Designing an antibody Fv against a PF09413 family protein

The target is a PF09413 family protein from Bacteroidota, or possibly one domain of it: MKTVTLTYCKNGIEAHRIQAVLEEQGILSILQNENMTQLMPIPGFEIPILVDEKDLEQAKTILRDLFPEKMIGDESINYF

The starting heavy (HC) and light (LC) chains, each numbered sequentially, are: VH: QVQLQQSGTELKKPGASVKISCKATGYTFTKSFMEWIKQRPGHGLEWIGEIQMYKSLTNYNENFKGKATFTANTSSNTVYMQLSSLTSEDSAVYYCAREYAYIRLAYWGQGTLVTVSA VL: DIVMTQSQKFMSTSVGDRVSVTCKASQNIYNYLAWYQEKPGQSPKTLIYSASNRFSGVPDRFTGSASGTDFTLTITNVQSEDLAEYFCQQGYDDTLTFGGGTKLEIK

Predicted starting complex, target first:
């Protein structure tokens, strides 16, 4: 299994909210470095959300629909 | 199926505290957030904050820091909100509501009326 | 905090009519907008999430729409059981906020 970065979160609340949504849709995720942010918030530090490479496109679709600000600048964002 | 059952009506004196429970049945919600909401008669809804059991995460509305405290008992699938130093402004119906996937307040409890009276 | 404004506090309509409840956000909230129905003596129930998606069991006569920061709940073929207060709610930032509510009276 190869994990890839899906998105970055500003804090643990956002990260866990997105993780819960992904898992309720059948996509497992890993929150990288969450323990450091939970114990000692570091300004400018973000929490990467990782998914299995095979799930990446499905996870992006979920983000586009439910967390659209996370997909700003992605080519799949439709401006038409 | 998914149900949130809250504890019953409370009558309190100013300066006391109260603890309201919200028990979920019909699913496990350890990773989903439980939300707390205040509704005063004739006023709108006001978000108090949220708690997630899985990592013991809490997030409070700034206006309720020092007033509300959230705790949870994972084995009973129950969350709690304690309100401290009660005043007449705390008289309200309090709701718990469960986040489900992409919906912040998908399921609502029946409400708990708290009345603070001298 | 993000302010959600429901400019109409009261509306009156008749069975079979079409009515629109409006809500304006003080800033861009993307699609993080939900609508709730609170009938007399009952707890609120979710109608619409993500601005336009109906929650499970909600009749298709309830429709949510958005234009920029202006959000609309439209009820077509109004029924007597639609007597309720309707609230919008944003979930975009860390603090959820609600509109002040619109009470719908059915004649």
């Amino acid at each position: 299994m190869k994990t890839v970065t899906l998105t970055y979160c500003k804090n643990g609340i956002e990260a866990h909210r997105i993780q819960a949504v992904l898992e309720e849709q059948g996509i497992l995720s890993i929150l990288q470095n969450e323990n450091m942010t939970q114990l000692m918030p570091i300004p400018g530090f973000e929490i990467p959300i990782l998914v299995d490479e095979k799930d990446l496109e499905q996870a992006k679709t979920i983000l586009r629909d439910l967390f659209p600000e996370k997909m700003i600048g992605d080519e799949s964002i439709n401006y038409f | 199926q998914v149900q949130l059952q809250q504890s019953g009506t409370e009558l309190k004196k100013p300066g006391a505290s109260v603890k309201i429970s919200c028990k979920a049945t019909g699913y496990t919600f350890t990773k989903s957030f439980m939300e707390w909401i205040k509704q005063r008669p004739g006023h709108g809804l006001e978000w108090i904050g949220e708690i997630q059991m899985y990592k013991s995460l809490t997030n409070y509305n700034e206006n309720f820091k020092g007033k509300a405290t959230f705790t949870a008992n994972t084995s009973s699938n129950t969350v709690y909100m304690q309100l401290s130093s009660l005043t007449s402004e705390d008289s309200a119906v309090y709701y718990c509501a469960r986040e489900y996937a992409y919906i912040r307040l998908a399921y609502w409890g029946q409400g708990t009326l708290v009345t603070v009276s001298a | 905090d993000i302010v959600m404004t429901q400019s109409q506090k009261f509306m009156s309509t008749s069975v079979g009519d079409r009515v629109s409840v409006t809500c304006k956000a003080s800033q861009n909230i993307y699609n993080y907008l939900a609508w709730y129905q609170e009938k007399p003596g009952q707890s609120p129930k979710t109608l619409i999430y993500s601005a336009s998606n109906r929650f499970s069991g909600v009749p298709d006569r309830f429709t949510g729409s958005a234009s920029g920061t202006d959000f609309t709940l439209t009820i077509t073929n109004v029924q007597s059981e639609d007597l309720a207060e309707y609230f919008c709610q944003q979930g975009y930032d860390d603090t959820l906020t609600f509109g002040g509510g619109t009470k719908l009276e059915i004649k």

Nothing here comes from an experiment; all structures and binding effects are computed.

Problem: HC Phe33 rests against the target's Ile13, His16 and Arg17, and HC Thr58 grazes Ile13. Would changing HC phenylalanine 33 to leucine and threonine 58 to alanine alter predicted binding relative to the starting design, our first reference?

Solution: Yes, it becomes far weaker, and the mutant cannot be placed reliably on the target. Leucine may cover the helix less well than a flat ring, though either mutation could be responsible.

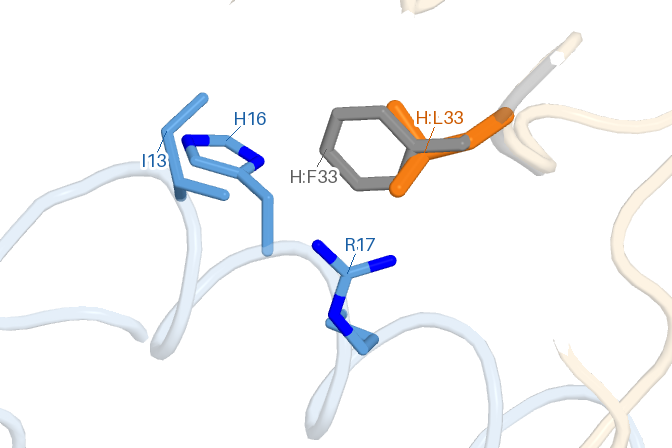
HC phenylalanine 33 to leucine, overlaid on the reference pose near Ile13, His16 and Arg17, with old side chains gray, new ones orange and target residues blue. Throughout, dashed lines are the polar contacts of just the one model drawn; a bond that most other predictions lack is treated as absent in the text.

Problem: HC Lys55 lies against target His16 and forms a salt bridge with Glu34, while HC Arg104 contacts target Arg17 despite their like charges. Is there any benefit from HC lysine 55 to tyrosine with arginine 104 to proline?

Solution: None. The pair is a large predicted liability, with no dependable binding position. Proline may distort the HC CDR3 loop, but its effect cannot be separated from the tyrosine's.

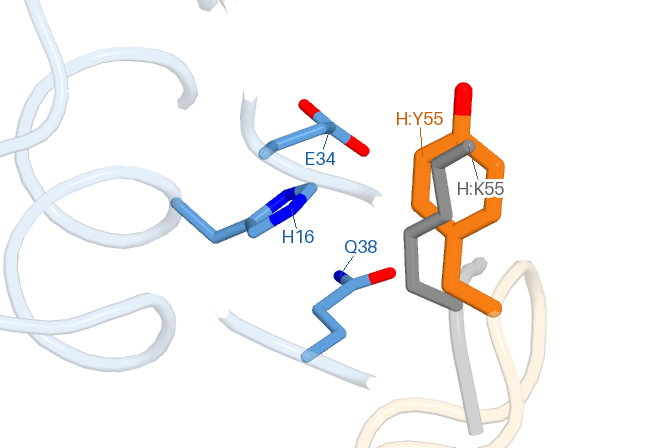
HC lysine 55 to tyrosine, overlaid on the reference pose near target His16, Glu34 and Gln38.

Problem: HC Tyr102 leans on target Leu66, and HC Arg104 on Arg17. In what direction, if any, would HC tyrosine 102 to methionine and arginine 104 to aspartate move binding?

Solution: Sharply downward, in the prediction, and the mutant's placement is uncertain. HC Glu35, Glu50 and Glu99 already surround target Arg17, so another acid may overload the area with negative charge.

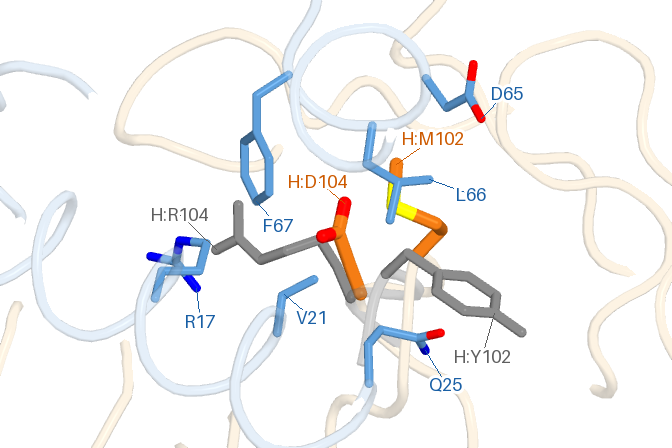
HC tyrosine 102 to methionine and arginine 104 to aspartate, overlaid on the reference pose near target Arg17, Val21 and Leu66.

Problem: HC Phe33 covers target Ile13, His16 and Arg17. LC Asn31 touches target Pro68 and hydrogen-bonds to the Asp65 backbone. What is the predicted consequence of HC phenylalanine 33 to isoleucine with LC asparagine 31 to lysine?

Solution: Decline, and a large one. No trustworthy pose emerges. Losing the ring or the short amide's hydrogen bond could each explain it.

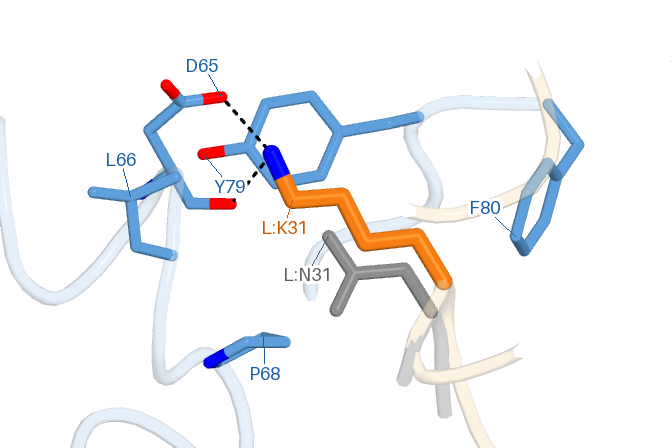
LC asparagine 31 to lysine, near target Asp65, Leu66 and Pro68.

Problem: LC Tyr30 lies over target Pro68, Glu69 and Ile72. LC Tyr32 contacts target Phe67, Pro68 and Glu69, hydrogen-bonding to Glu69 and the Leu66 backbone. Is the binder worse after LC tyrosine 30 to tryptophan and tyrosine 32 to arginine?

Solution: No, it is predicted to bind better, and becomes the reference. LC Trp30 keeps the same partners, while LC Arg32 touches Phe67 and trades the hydrogen bonds for a salt bridge to Glu69. LC Asp94 also gains a hydrogen bond to target Asn11. The broader ring and the charge pairing may both help.

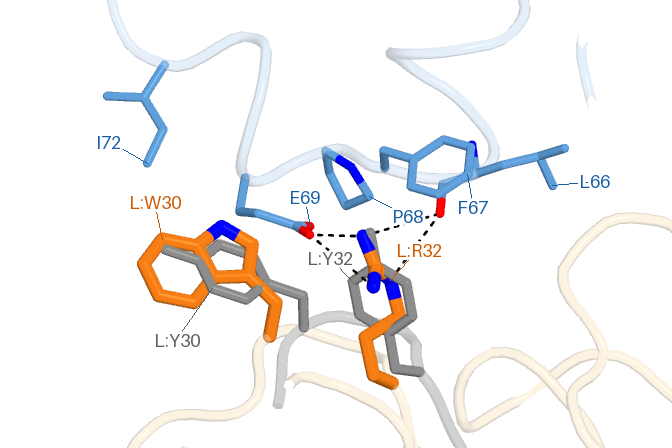
LC tyrosine 30 to tryptophan and tyrosine 32 to arginine, near target Phe67, Pro68, Glu69 and Ile72.

Problem: HC Tyr100 sits against target Glu24. LC Asp94 has a salt bridge to target Lys10 and a hydrogen bond to Asn11. Would HC tyrosine 100 to phenylalanine and LC aspartate 94 to glycine change binding?

Solution: No, the prediction is essentially unchanged, and the reference stays. HC Phe100 only brushes Glu24, and LC Gly94 gives up both bonds and merely skims target Arg17. Those bonds appear dispensable, perhaps because water readily replaces them.

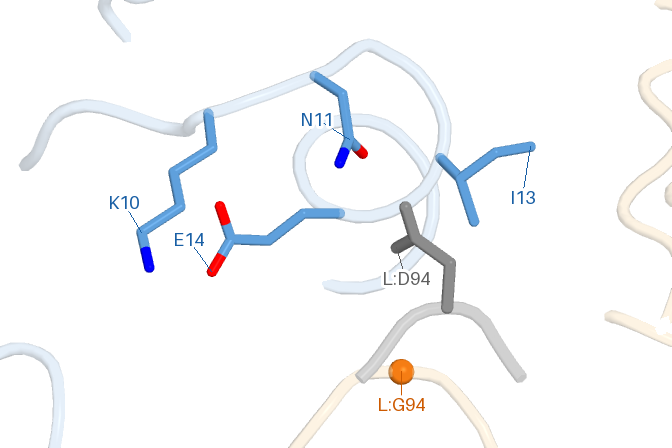
LC aspartate 94 to glycine, near target Lys10 and Asn11.

Problem: HC Lys31 touches target Ala20 and forms a salt bridge with Glu23, while LC Trp30 covers target Pro68, Glu69 and Ile72. Does anything come of HC lysine 31 to tyrosine with LC tryptophan 30 to tyrosine?

Solution: No benefit; the model sees a liability. HC Tyr31 adds contact with target Gln19, and both it and HC Thr30 hydrogen-bond to Glu23, but the salt bridge is gone. LC Tyr30 misses Ile72, and LC Arg32 leaves Phe67. The new bonds apparently do not repay these losses.

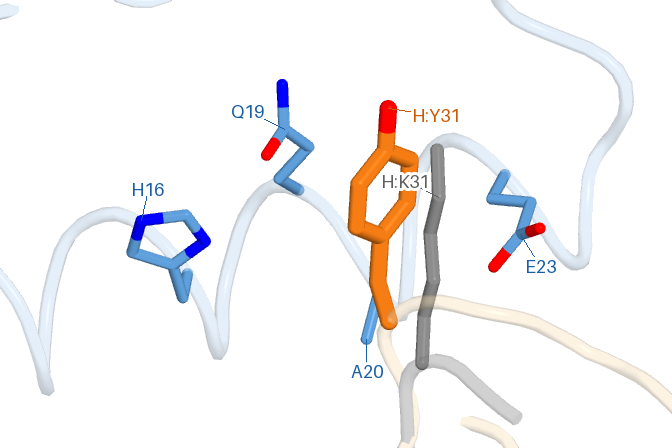
HC lysine 31 to tyrosine, near target Gln19, Ala20 and Glu23.

Problem: HC Phe29 spans target Ala20, Glu23 and Glu24, and LC Asp94 bonds to target Lys10 and Asn11. Which way, if any, would HC phenylalanine 29 to methionine and LC aspartate 94 to lysine move binding?

Solution: Downward, by prediction. HC Met29 retains only Glu24, and LC Lys94 finds no lasting partner. Since glycine was tolerated at LC 94, the likelier causes are the missing ring or a positive charge placed near Lys10.

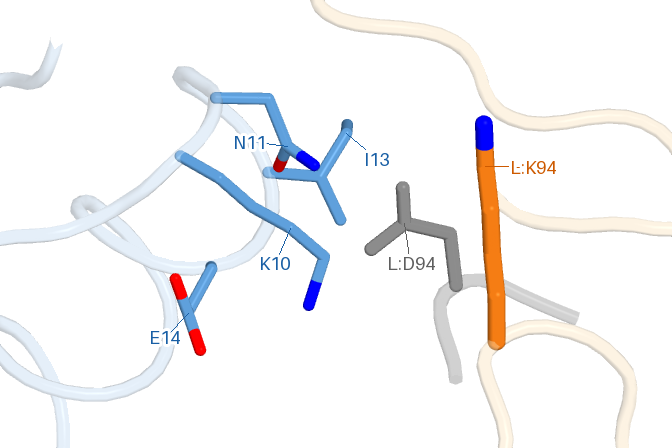
LC aspartate 94 to lysine, near target Lys10 and Asn11.

Problem: HC Phe29 lies along target Ala20, Glu23 and Glu24, and HC Arg104 against Arg17. What verdict describes HC phenylalanine 29 to leucine with arginine 104 to lysine?

Solution: Decline, predicted to be steep. HC Leu29 makes no stable contact. HC Lys104 still meets Arg17, but HC Glu35 loses its salt bridge there. Positive charge alone may not replace arginine's flat guanidinium group, although the lost ring could account for much of the drop.

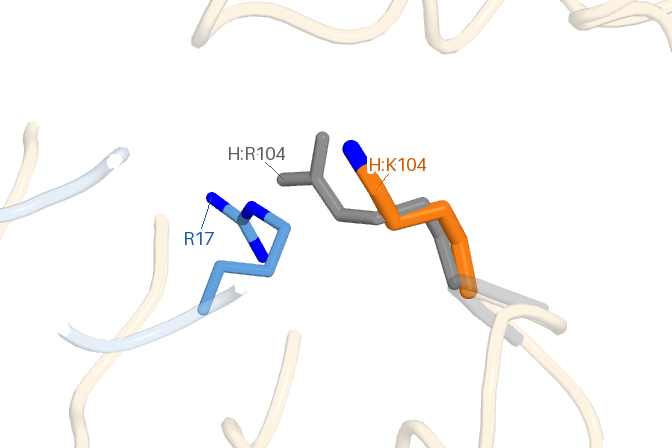
HC arginine 104 to lysine, beside target Arg17.

Problem: LC Arg32 touches target Phe67 and pairs with Glu69, while LC Asp93 has no regular target contact. Is binding worse after LC arginine 32 to histidine and aspartate 93 to glycine?

Solution: No, modelled binding improves, and this mutant is the new reference. LC His32 fits against Phe67 and Glu69 and hydrogen-bonds to the latter, so a salt bridge seems unnecessary there. LC Gly93 lightly touches target Lys10 and Arg17. A compact polar ring may fit better, or glycine may let its loop settle.

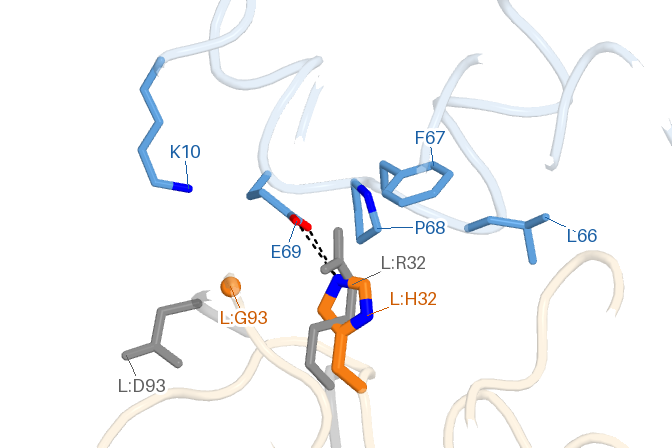
LC arginine 32 to histidine and aspartate 93 to glycine, near target Lys10, Phe67 and Glu69.

Problem: HC Phe29 contacts target Ala20, Glu23 and Glu24, and HC Ser32 hydrogen-bonds to Glu24. Would HC phenylalanine 29 to tyrosine and serine 32 to asparagine make a difference?

Solution: Essentially none is predicted, so the reference holds. HC Tyr29 stays on Ala20 and Glu24 and hydrogen-bonds to Glu23. HC Asn32 loses serine's bond, and LC Asp94 its bond to target Asn11. Gains and losses may cancel, with the ring preserving the fit.

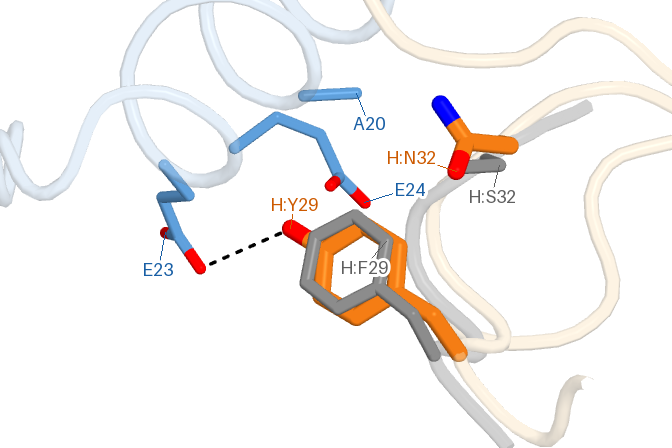
HC phenylalanine 29 to tyrosine and serine 32 to asparagine, near target Ala20, Glu23 and Glu24.

Problem: HC Tyr27 just reaches target Glu24, and HC Tyr102 rests on Leu66. Is there any benefit from HC tyrosine 27 to isoleucine with tyrosine 102 to glycine?

Solution: Yes, a predicted benefit, and both mutations enter the reference. HC Ile27 has no persistent target contact, and HC Gly102 only skims Val21, Glu24 and Leu66. The contacts do not explain the gain, though relief of crowding is possible.

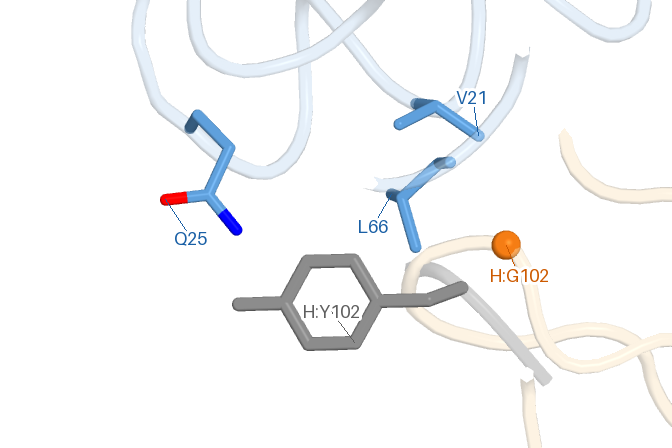
HC tyrosine 102 to glycine, near target Val21, Gln25 and Leu66.

Problem: HC Ser32 hydrogen-bonds to target Glu24, and HC Phe33 covers Ile13, His16 and Arg17. Where would HC serine 32 to glutamate and phenylalanine 33 to isoleucine take binding?

Solution: Downward, says the model. HC Glu32 finds no partner, and HC Ile33 keeps only Arg17. Neighbors shift too, with HC Glu50 replacing HC Asn59 at Ile13. Repulsion from Glu24 and thinner coverage of the helix are both plausible causes.

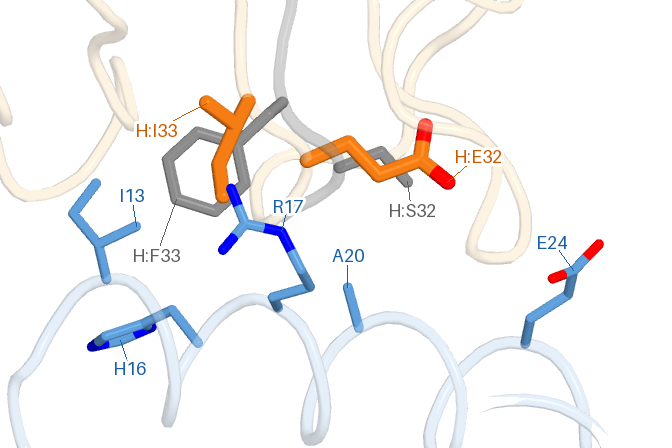
HC serine 32 to glutamate and phenylalanine 33 to isoleucine, near target Ile13, His16, Arg17 and Glu24.

Problem: HC Gln52 grazes target His16, while HC Lys55 contacts it and pairs with Glu34. What is the effect of HC glutamine 52 to methionine with lysine 55 to tyrosine?

Solution: None, by prediction, and the reference is kept. Both new side chains lie against His16, perhaps offsetting the lost salt bridge. Tolerance of HC Tyr55 here suggests that proline at HC 104 was the main trouble in their earlier pairing.

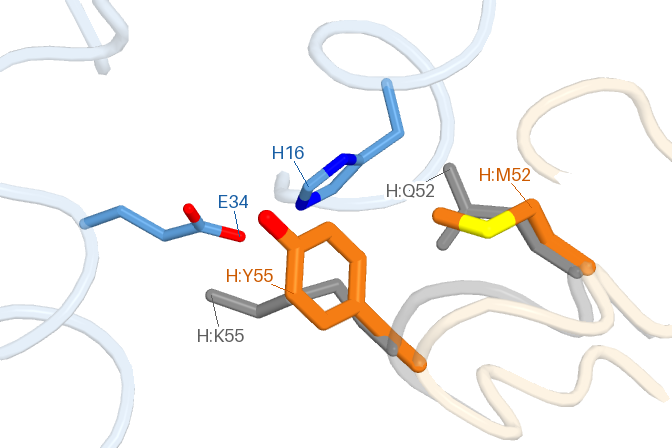
HC glutamine 52 to methionine and lysine 55 to tyrosine, near target His16 and Glu34.

Problem: HC Gln52 and Thr58 lightly touch target His16 and Ile13, respectively. Is the binder worse after HC glutamine 52 to leucine and threonine 58 to tryptophan?

Solution: No, it is expected to bind about the same and is not carried forward. HC Leu52 settles on His16, while HC Trp58 still hardly reaches Ile13. HC Leu57 gains Ile13, but HC Phe29 loses target Ala20 and Glu23, and LC Asp94 its salt bridge. These changes may balance out.

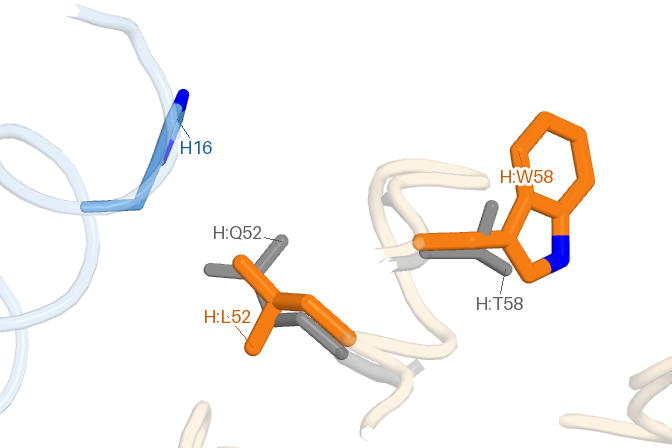
HC glutamine 52 to leucine and threonine 58 to tryptophan, with target His16.

Problem: HC Arg104 adjoins target Arg17, and LC Asp94 bonds to target Lys10 and Asn11. Would HC arginine 104 to tyrosine and LC aspartate 94 to glutamate alter binding?

Solution: Yes, predicted binding weakens. HC Tyr104 still contacts Arg17. LC Glu94 keeps Asn11 and reaches Ile13 and Arg17, but loses Lys10. Farther away, HC Lys31 loses its salt bridge to target Glu23, suggesting that the whole binder shifts.

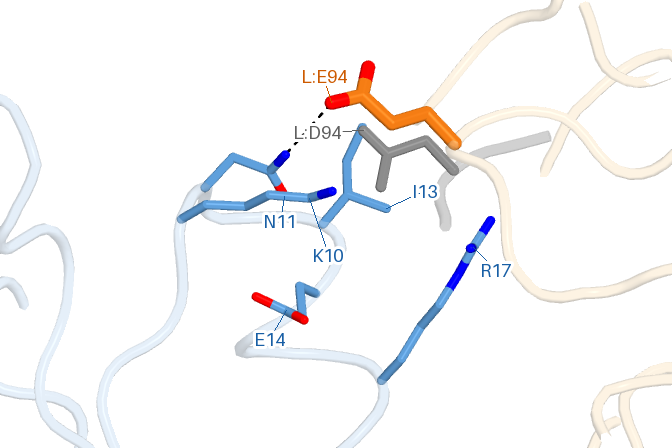
LC aspartate 94 to glutamate, near target Lys10, Asn11, Ile13 and Arg17.

Problem: HC Arg104 lies against target Arg17, and LC Trp30 over target Pro68, Glu69 and Ile72. Is anything gained from HC arginine 104 to isoleucine with LC tryptophan 30 to lysine?

Solution: No, the predicted loss is large. HC Ile104 scarcely meets Arg17, and LC Lys30 retains only Glu69. The salt bridges of HC Lys31 and Glu35 vanish, and HC Glu99 comes close to the like-charged target Glu24. Both parts of the interface seem to suffer.

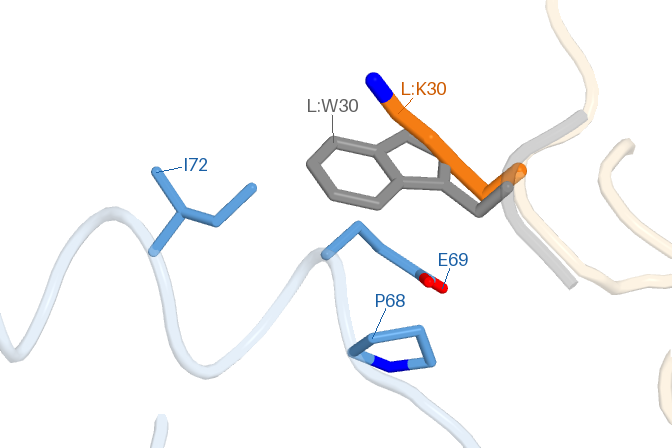
LC tryptophan 30 to lysine, near target Pro68, Glu69 and Ile72.

Problem: HC Arg104 contacts target Arg17, while LC Asp94 engages target Lys10 and Asn11. In what direction, if any, would HC arginine 104 to tryptophan and LC aspartate 94 to asparagine move binding?

Solution: The prediction is downward. HC Trp104 touches Arg17, and LC Asn94 keeps Asn11 and meets Ile13 but loses Lys10. The HC Lys31 and Glu35 salt bridges break, and HC Glu99 nears target Glu24. HC Arg104 may help organize the acids around Arg17, a role that bulk cannot fill.

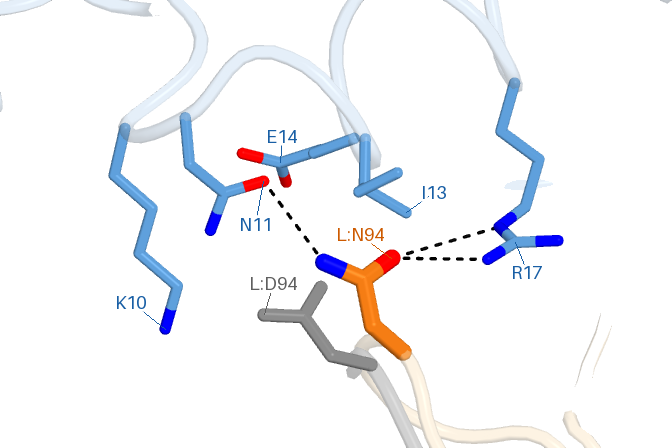
LC aspartate 94 to asparagine, near target Lys10, Asn11, Ile13 and Arg17.

The best design carries HC Ile27 and Gly102 with LC Trp30, His32 and Gly93. It has a confidently modelled interface and is predicted to bind far better than the start.

Its sequence is: VH: QVQLQQSGTELKKPGASVKISCKATGITFTKSFMEWIKQRPGHGLEWIGEIQMYKSLTNYNENFKGKATFTANTSSNTVYMQLSSLTSEDSAVYYCAREYAGIRLAYWGQGTLVTVSA VL: DIVMTQSQKFMSTSVGDRVSVTCKASQNIWNHLAWYQEKPGQSPKTLIYSASNRFSGVPDRFTGSASGTDFTLTITNVQSEDLAEYFCQQGYGDTLTFGGGTKLEIK

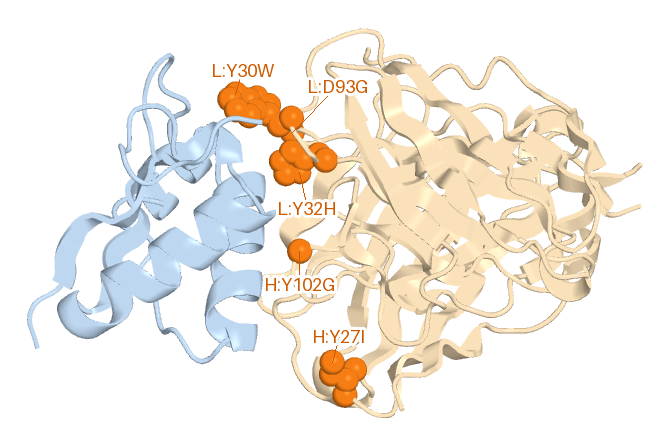
The final complex, with the target pale blue, the binder pale orange and side chains that differ from the start as orange spheres.

What does this target want? Mutations always came in pairs, so individual preferences are inferences. Around target Arg17, the predictions favor the acids HC Glu35, Glu50 and Glu99 together with HC Arg104. That arginine looks like a charge clash, yet every mutant replacing it fares worse. Along the same helix, they favor aromatic rings at HC 29 and 33, lysine at HC 31 for Glu23, and a small hydrogen-bond donor at HC 32 for Glu24.

On the target's Asp65 to Ile72 stretch, they favor a broad ring at LC 30, asparagine at LC 31 and a compact polar ring at LC 32. Glycine appears to suit HC 102 and LC 93, while HC 52, 55 and 58 look permissive. They argue against aliphatic replacements for the HC 29 and 33 rings, an acid facing target Glu24, and lysine at LC 30 or 94.